# Antibody Fv swaps against a Desulfovibrio CI repressor domain protein

The target was a bacteriophage CI repressor N-terminal domain-containing protein from Desulfovibrio, and the sequence used may represent one domain of it.

Target sequence: MDNQNFDEQMGRIKLITGKRTQVELADLLGVKQSSISDAKRRGSIPANWLIVLMRLNCANPEWILTGNGPLFVSFSPIRPLYKTEDEEADYKAKEKVLRQLPTRMLAEELVRRISIS

Starting antibody Fv: VH: DVQLQESGPSLVKPSQTLSLTCSVTGDSITGSLQSWIRKFPGNRLEYMGFVFGKTTKSYNPSLKSRISITRDTSKNQYYLDLNSVTTEDTATYYCANGLPDYWGQGTLVTVSA VL: DIVLTQSPATLSVTPGNSVSLSCRASQSVSILLHWYQQKSHESPRLLIKYASERESGIPSRFSGSGSGTDFTLSINSVETEDFGMYFCQQALSNVFTFGGGTKLEIK

In silico complex, binder last:
Amino acid sequence: MDNQNFDEQMGRIKLITGKRTQVELADLLGVKQSSISDAKRRGSIPANWLIVLMRLNCANPEWILTGNGPLFVSFSPIRPLYKTEDEEADYKAKEKVLRQLPTRMLAEELVRRISIS
Amino acid sequence: DVQLQESGPSLVKPSQTLSLTCSVTGDSITGSLQSWIRKFPGNRLEYMGFVFGKTTKSYNPSLKSRISITRDTSKNQYYLDLNSVTTEDTATYYCANGLPDYWGQGTLVTVSA
Amino acid sequence: DIVLTQSPATLSVTPGNSVSLSCRASQSVSILLHWYQQKSHESPRLLIKYASERESGIPSRFSGSGSGTDFTLSINSVETEDFGMYFCQQALSNVFTFGGGTKLEIK
């Protein structure tokens, strides 16, 4: 990932958070300022930043990463499309597992899926 | 300090295109949403739309294809074009940056035969 | 469109008293609700962003609360410079909308 793409992604993060400095942004994200510098060096936005920004600012990860789509996402549970009691039970079992997973694990899986799209 | 200033005609005839300019000083426009907002008689505010970067753009559906927001980063200006105006487009027009954090002073545009 | 309904339309208050202004959204906007003040012959000024975050330079007597559909702007011990119009604005969709406003006036 080149420096221009990362700089554009950071520009979008700064827009939606209103944070102008690396110190302010690191404080918002709950990371050390060196983590901001490391991300710049690697040219990639860490997955946990996207989850934090979704939670704090309703930020759309797709827009942050690509500039496409709406700036924000609404949390709205996906309406289950199950027709049988077996399908309903399977969906709810998966939902229960999802709710028990660490937030960082969910963030990493989300970014993985976006990256292979 | 960031300052925004609207400029353009104060009187436009029906069916014409309303064209306004927002001149920005104190910061680059590229770091913010480039927005236009209008206030009708009776104090109703309408967010007309915004652009940001090369790909991000949103226009109020009530304005359909009548609205265009463009920019010139070398002049640090951005523009509103509103086609086919009617007397119902009479309003005070504001340019704004951010979400929005900064607003211009506003310019009254009257649409009248 | 997400409709924001502000109440009351007009609120008369004696300086020194406290007031609360209501904004209700037609559907959940999460915390994506901002508050603006507009005094006569001035441009709007951002007071509160993301429902509760006070903008830099805004006096601490202003506070915001709520999430989802019901939001409140509170002004503790109203001062004479606080009179004017107050608007809420949602930013959930890329089609941002404003409420109809509350006029705060001296009683």

The site on the target combined helical residues (R12, L15 to T17, L56, N57 and W63) with loop residues (G18, K19, C58, G67 to S76, and R79). Binder residues are marked HC for the heavy chain or LC for the light chain, and numbering is sequential along each chain. All structures and binding effects described here were computed, and none of these binders was made or tested.

Each round applied one or more swaps to the baseline, meaning the best design up to that point.

## HC L33Y + LC S30V + LC Y50I

In the presence of HC L33Y + LC S30V + LC Y50I, predicted binding was greatly diminished, and the starting design remained the baseline. HC L33 had rested against target L15, and LC S30 had grazed target C58. LC Y50 had hydrogen-bonded to the backbone of target I16 while leaning on target N57. The variant could not be placed reliably on the target, and the loss could not be assigned to any one swap.

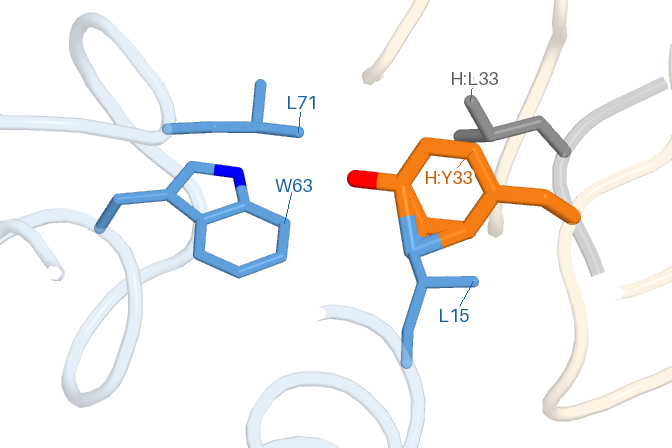
HC L33Y is shown with the old side chain in gray, the new one in orange, and target L15, W63 and L71 in blue. Dashes in these pictures mark polar contacts in a single prediction; a bond that most other predictions lack is treated as absent in the text.

## HC T56R

Given HC T56R, the binder was predicted to bind far less readily, so the swap was dropped. The threonine, in CDR-H2, had hydrogen-bonded to target W63 and the backbone of target G67. No dependable binding mode emerged with arginine, whose long, charged side chain may have been unable to fit among these neutral partners.

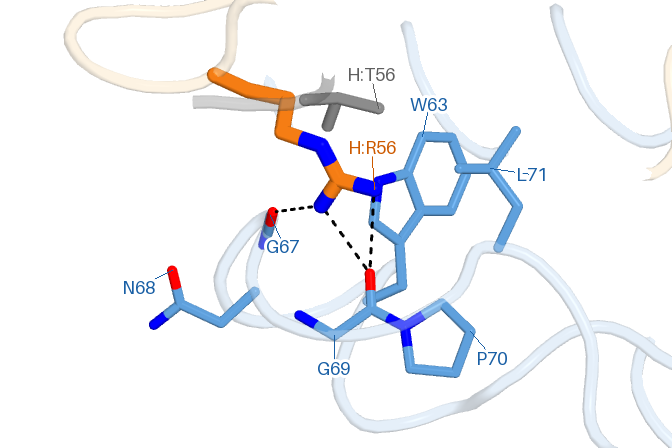
HC T56R is shown beside target W63, G67, N68, G69, P70 and L71.

## LC L92V

When the binder carried LC L92V, its expected affinity fell sharply, and the baseline stood. The leucine, in CDR-L3, had packed against target S74, whereas the valine variant had no convincing placement. Valine is shorter and branches nearer the backbone, so it may have lost reach or disturbed the loop.

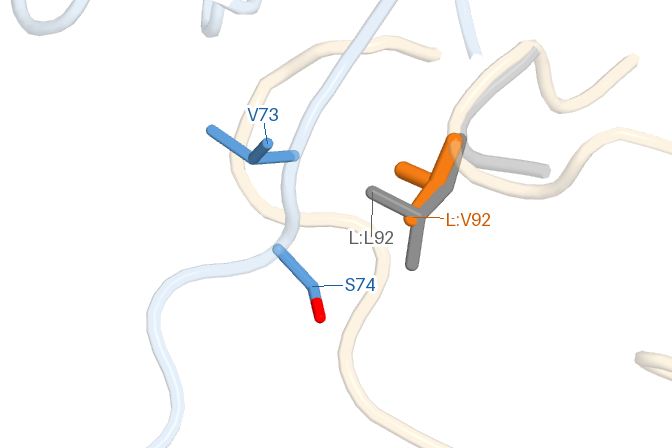
LC L92V is overlaid on the earlier design's pose, with target V73 and S74.

## HC L33F

With HC L33F present, modelled binding was much weaker, and leucine was retained. The original CDR-H1 side chain had met target L15, but the phenylalanine complex was too uncertain to interpret. Since both residues are hydrophobic, the larger, flatter ring was the likely problem.

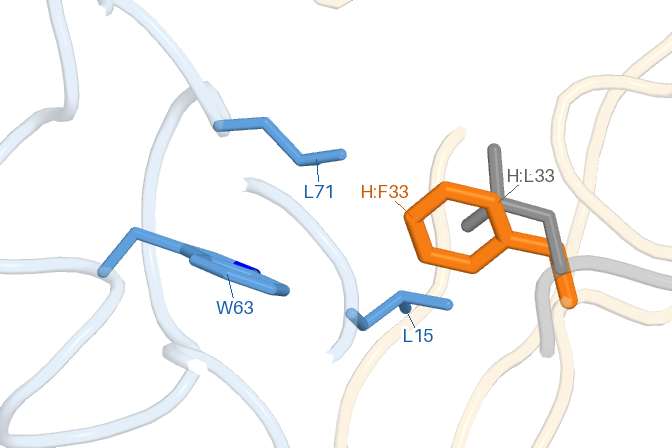
HC L33F is shown with target L15, W63 and L71.

## LC N94Y

Bearing LC N94Y, the binder was predicted to engage the target far less readily, and the swap was discarded. The CDR-L3 asparagine had lain against target P70 and hydrogen-bonded to the backbone of target L71. Tyrosine yielded no trustworthy pose, perhaps because a bulky ring could not approach that backbone as a small amide could.

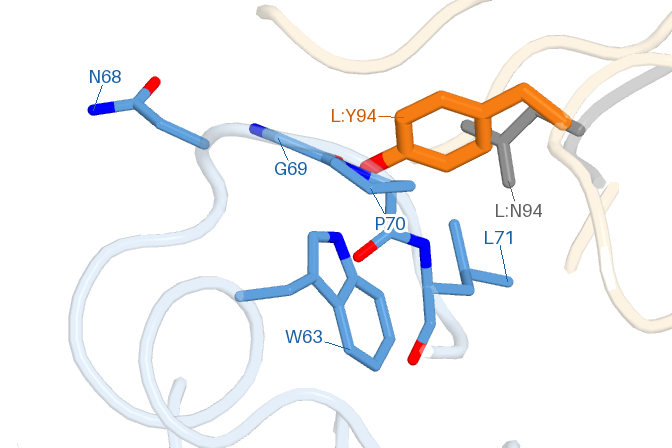
LC N94Y is overlaid on the earlier design's pose, with target W63, N68, G69, P70 and L71.

## LC S30N + LC S52T + LC A91T

Once the binder carried LC S30N + LC S52T + LC A91T, its predicted affinity rose, and all three swaps entered the baseline. In CDR-L1, LC N30 packed against target C58, which serine had only brushed. In CDR-L3, LC T91 similarly turned a marginal touch on target F72 into packing. LC position 52, in CDR-L2, had no lasting target contact before or after, and HC L99 lost its contact with target I16.

Slightly larger side chains plausibly filled gaps at the interface, although no swap was tried alone.

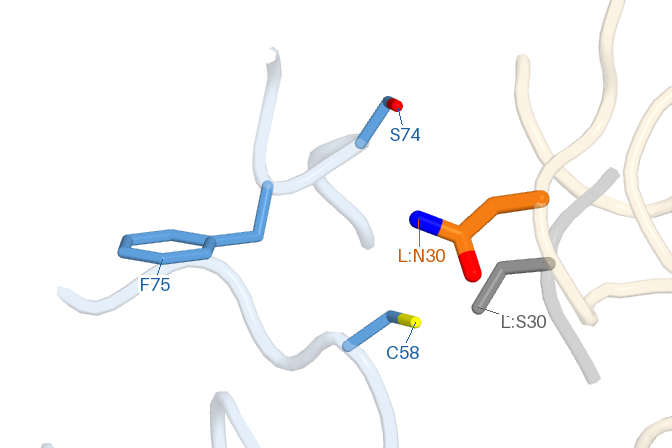
LC S30N is shown with target C58, S74 and F75.

## LC N94F

In the presence of LC N94F, computed binding was severely diminished, leaving the baseline unchanged. Asparagine had still packed against target P70 and bonded to the backbone of target L71, while the variant could not be positioned with confidence. Phenylalanine fared like tyrosine, which suggested that the trouble lay in ring bulk or the missing amide.

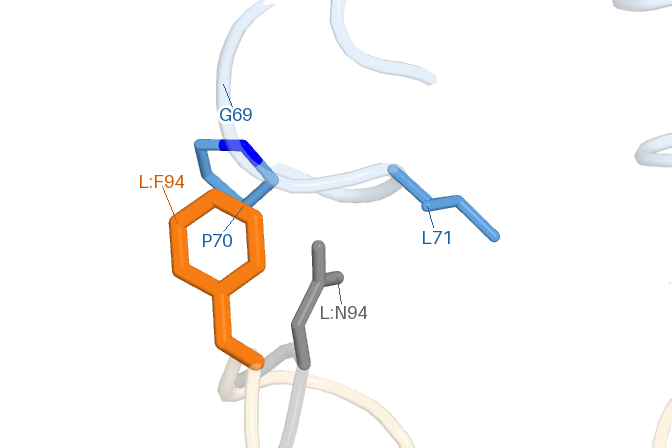
LC N94F is overlaid on the earlier design's pose, with target G69, P70 and L71.

## HC F52I

Given HC F52I, the binder was expected to bind much less readily, and the swap was set aside. The CDR-H2 phenylalanine had spanned target R12, L15 and W63. Isoleucine gave no reliable complex. It preserved hydrophobicity, but probably could not replace a broad aromatic face against these helical residues.

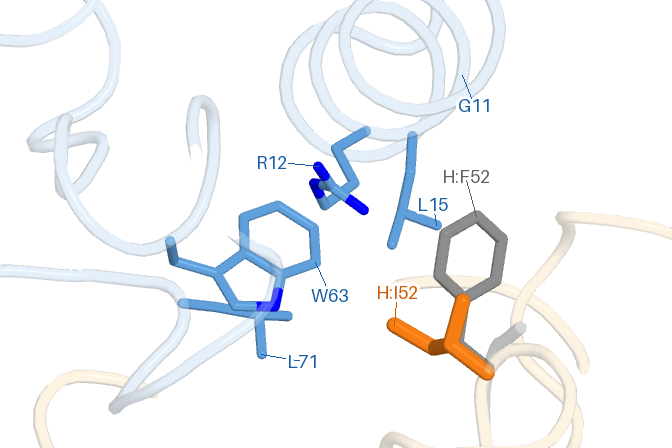
HC F52I is overlaid on the earlier design's pose, with target G11, R12, L15, W63 and L71.

## LC L32R

When the binder carried LC L32R, its modelled affinity fell steeply, so the baseline was kept. The CDR-L1 leucine had nestled against target C58 and F72. The variant's placement was unresolved, but bringing a charge onto this nonpolar patch would likely have cost arginine its surrounding water with little in return.

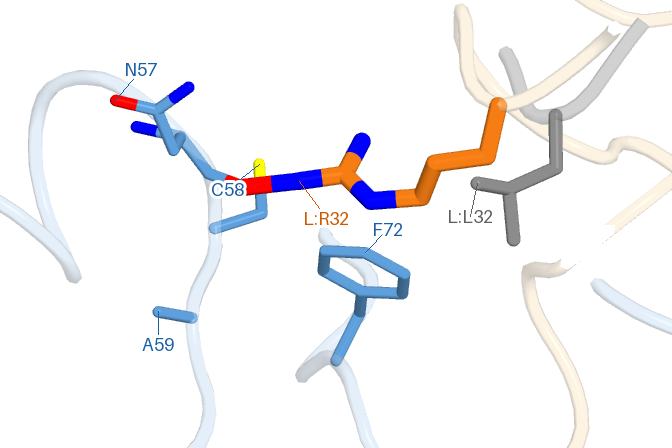
LC L32R is shown with target N57, C58, A59 and F72.

## HC F52L + LC I31L + LC Y50E

With HC F52L + LC I31L + LC Y50E present, predicted binding was greatly reduced, and none of the swaps was kept. HC F52 had covered target R12, L15 and W63, and LC I31 had met target C58. LC Y50, in CDR-L2, had bonded to the backbone of target I16 and packed against target N57 and F72.

No credible pose remained. Removing aromatic rings from both chains was a plausible cause, but the individual effects could not be separated.

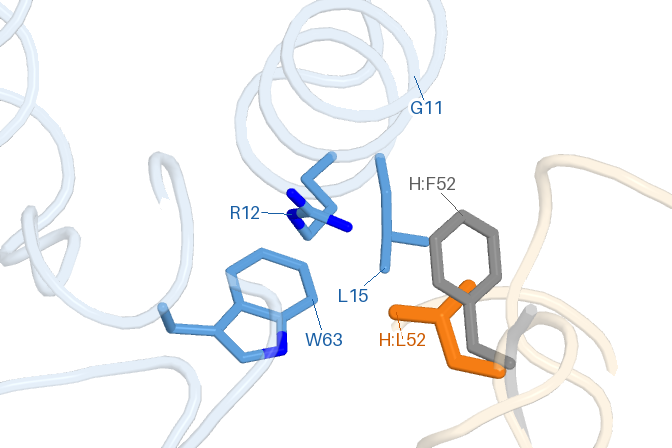
HC F52L is overlaid on the earlier design's pose, with target G11, R12, L15 and W63.

## HC F52Y

Bearing HC F52Y, the binder was predicted to bind more readily and became the baseline. The ring stayed against target R12 and W63, gave up target L15, and gained a hydrogen bond to target R12, presumably through the added hydroxyl.

Elsewhere, LC K49 gained a hydrogen bond to the backbone of target T17, and LC E53 formed a salt bridge with target K19. HC F50 lost its packing against target L71, while hydrogen bonds disappeared from HC T55 to the target G67 backbone and from HC T56 to target W63. The gain may therefore have involved a wider resettling of the interface.

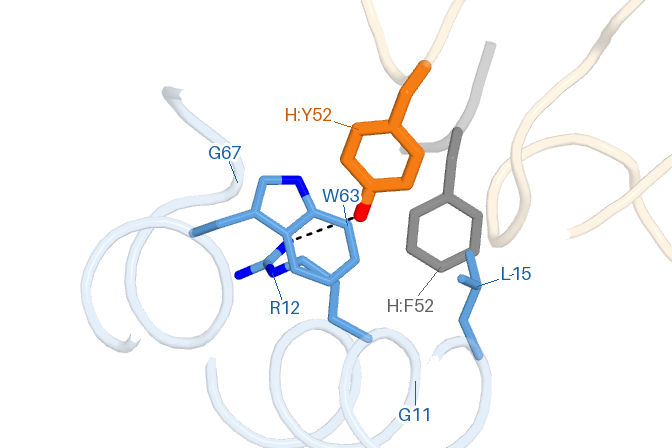
HC F52Y is shown with target G11, R12, L15, W63 and G67.

## HC T56Q

Once the binder carried HC T56Q, its expected affinity rose, and the swap joined the baseline. Threonine had by then only skimmed target G67. Glutamine hydrogen-bonded to target W63 and the backbone of target G69. Its neutral amide apparently supplied the needed reach without the charge and extra bulk of arginine, though arginine had been tried on an earlier baseline.

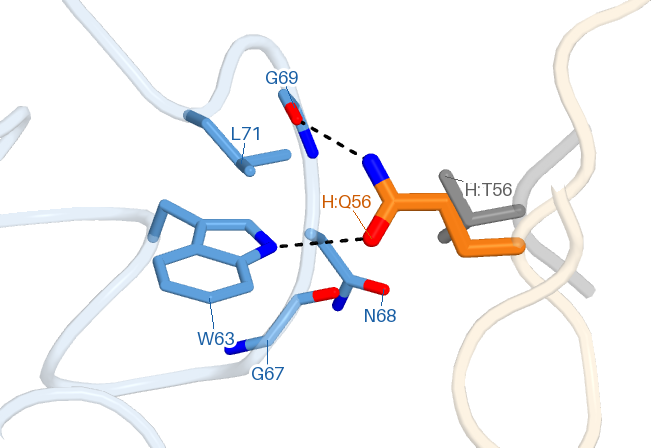
HC T56Q is shown with target W63, G67, N68, G69 and L71.

## HC L33V

In the presence of HC L33V, modelled binding was diminished, so leucine stayed. In this baseline it bridged target L15 and L71, whereas valine reached only target L15. Together with the phenylalanine result, this suggested a space closely matched to leucine.

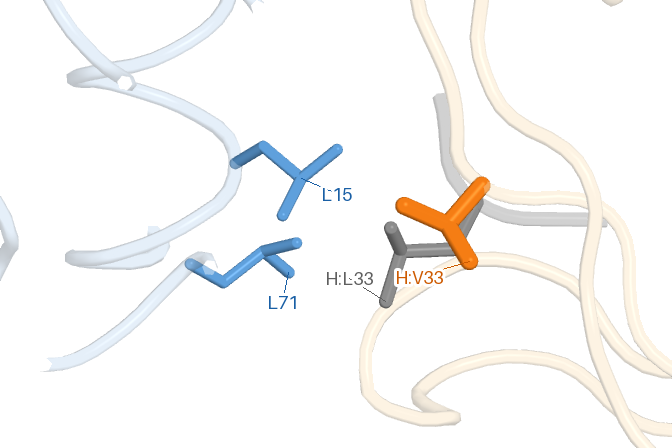
HC L33V is shown with target L15 and L71.

## HC P100L

Given HC P100L, the binder was computed to bind more readily, and the swap was carried forward. Neither residue at this CDR-H3 position made persistent contact with the target. However, neighbouring HC L99 traded packing against target F72 for target L15 and I16, and HC Y52 gained contact with target G67. Removing proline's backbone constraint may have let the loop seat HC L99 more favorably.

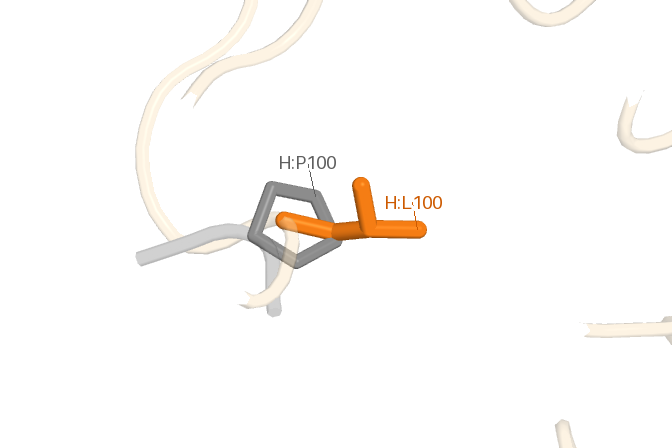
HC P100L is shown with no target residue close enough to draw.

## HC K57I

When the binder carried HC K57I, its predicted affinity held about steady, and the baseline kept lysine. Neither side chain at this CDR-H2 position consistently touched the target, which may explain the tolerance. HC L33 lost its packing against target L71, without a clear overall cost.

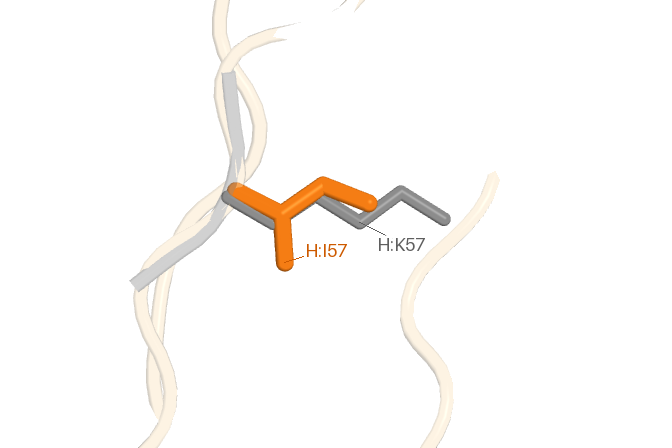
HC K57I is shown alone, as no target residue lay near enough to include.

## HC Y52H + LC T91F + LC N94L

With HC Y52H + LC T91F + LC N94L present, predicted binding was weaker, and the set was dropped. HC H52 preserved tyrosine's hydrogen bond to target R12 and its packing against target R12, W63 and G67. LC F91 still met target F72. LC L94 only grazed target G69, P70 and L71, where asparagine had packed against the proline and bonded to the backbone on either side.

HC L99 also exchanged target I16 for target F72, and LC N30 lost its packing against target C58. The missing backbone hydrogen bonds offered a likely explanation, but this round did not isolate LC N94L.

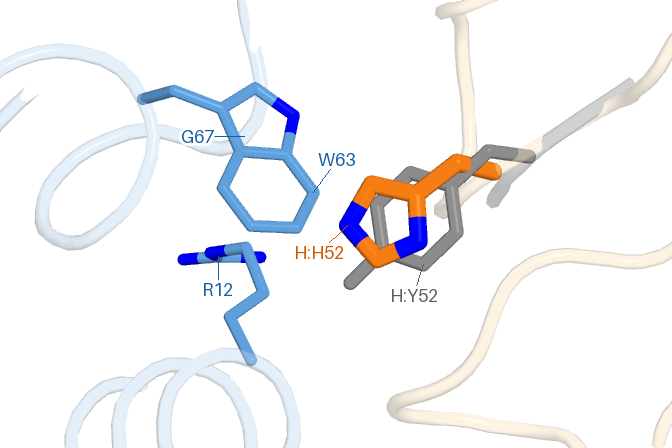
HC Y52H is shown with target R12, W63 and G67.

## HC Y52F

Bearing HC Y52F, the binder was expected to bind less readily, so tyrosine stayed in the baseline. Phenylalanine kept target R12 and W63 as packing partners and recovered target L15, but lost the hydrogen bond to target R12 and the contact with target G67. This reversal removed only the hydroxyl, supporting its value here.

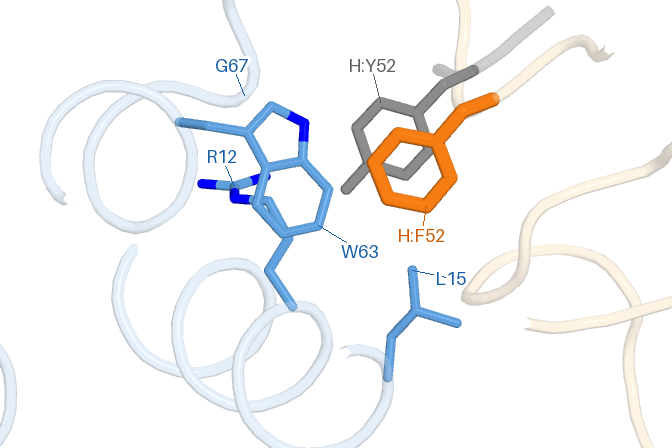
HC Y52F is shown with target R12, L15, W63 and G67.

## HC L33R

When the binder carried HC L33R, its computed affinity fell drastically, and the swap was rejected. Leucine had lain against target L15 and L71, while arginine produced no well-defined binding mode. A long, charged side chain probably suited neither the size nor the hydrophobic character of this space.

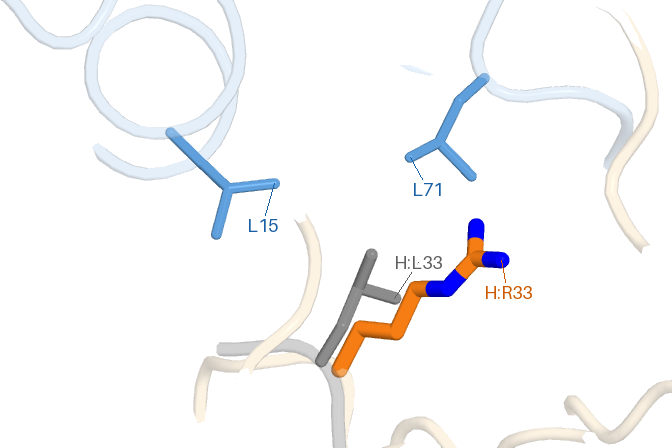
HC L33R is overlaid on the earlier design's pose, with target L15 and L71.

## HC F52Y + HC T56Q + HC P100L + LC S30N + LC S52T + LC A91T

The best design overall combined these retained swaps. It was predicted to bind far better than the starting Fv, and its interface was modelled with confidence.

Final sequence: VH: DVQLQESGPSLVKPSQTLSLTCSVTGDSITGSLQSWIRKFPGNRLEYMGFVYGKTQKSYNPSLKSRISITRDTSKNQYYLDLNSVTTEDTATYYCANGLLDYWGQGTLVTVSA VL: DIVLTQSPATLSVTPGNSVSLSCRASQSVNILLHWYQQKSHESPRLLIKYATERESGIPSRFSGSGSGTDFTLSINSVETEDFGMYFCQQTLSNVFTFGGGTKLEIK

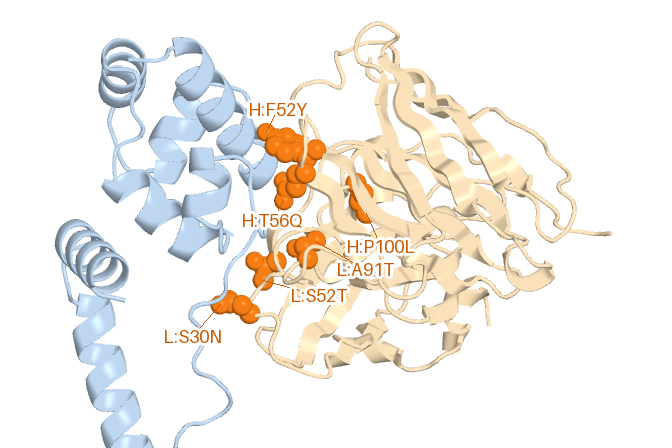
The whole final complex is shown with the target in pale blue, the binder in pale orange, and side chains that differ from the start as orange spheres.

## What the predictions favored

On the heavy chain, the predictions favored an aromatic ring with a hydrogen-bonding group, HC Y52, against target R12 and W63. They also favored a long neutral amide, HC Q56, reaching target W63 and the target G69 backbone. HC L33 and HC L99 supplied aliphatic packing over target L15, I16 and L71, apparently helped indirectly by leucine in place of proline at HC position 100.

On the light chain, LC N30, I31, L32 and T91 covered the patch formed by target C58 and F72 with nonpolar or compact neutral side chains, and LC L92 met target S74. LC Y50 combined aromatic packing with a hydrogen bond to the target I16 backbone, although it was never swapped alone. The small amide residue LC N94 held the backbone of target G69 and L71.

The predictions disfavored arginine at HC 33, HC 56 and LC 32, aromatic rings at HC 33 and LC 94, and an aliphatic replacement for the ring at HC 52. Shortening leucine to valine at HC 33 or LC 92 was also unfavorable. At contact positions, the preferred swaps were modest, uncharged extensions that added packing or a hydrogen bond.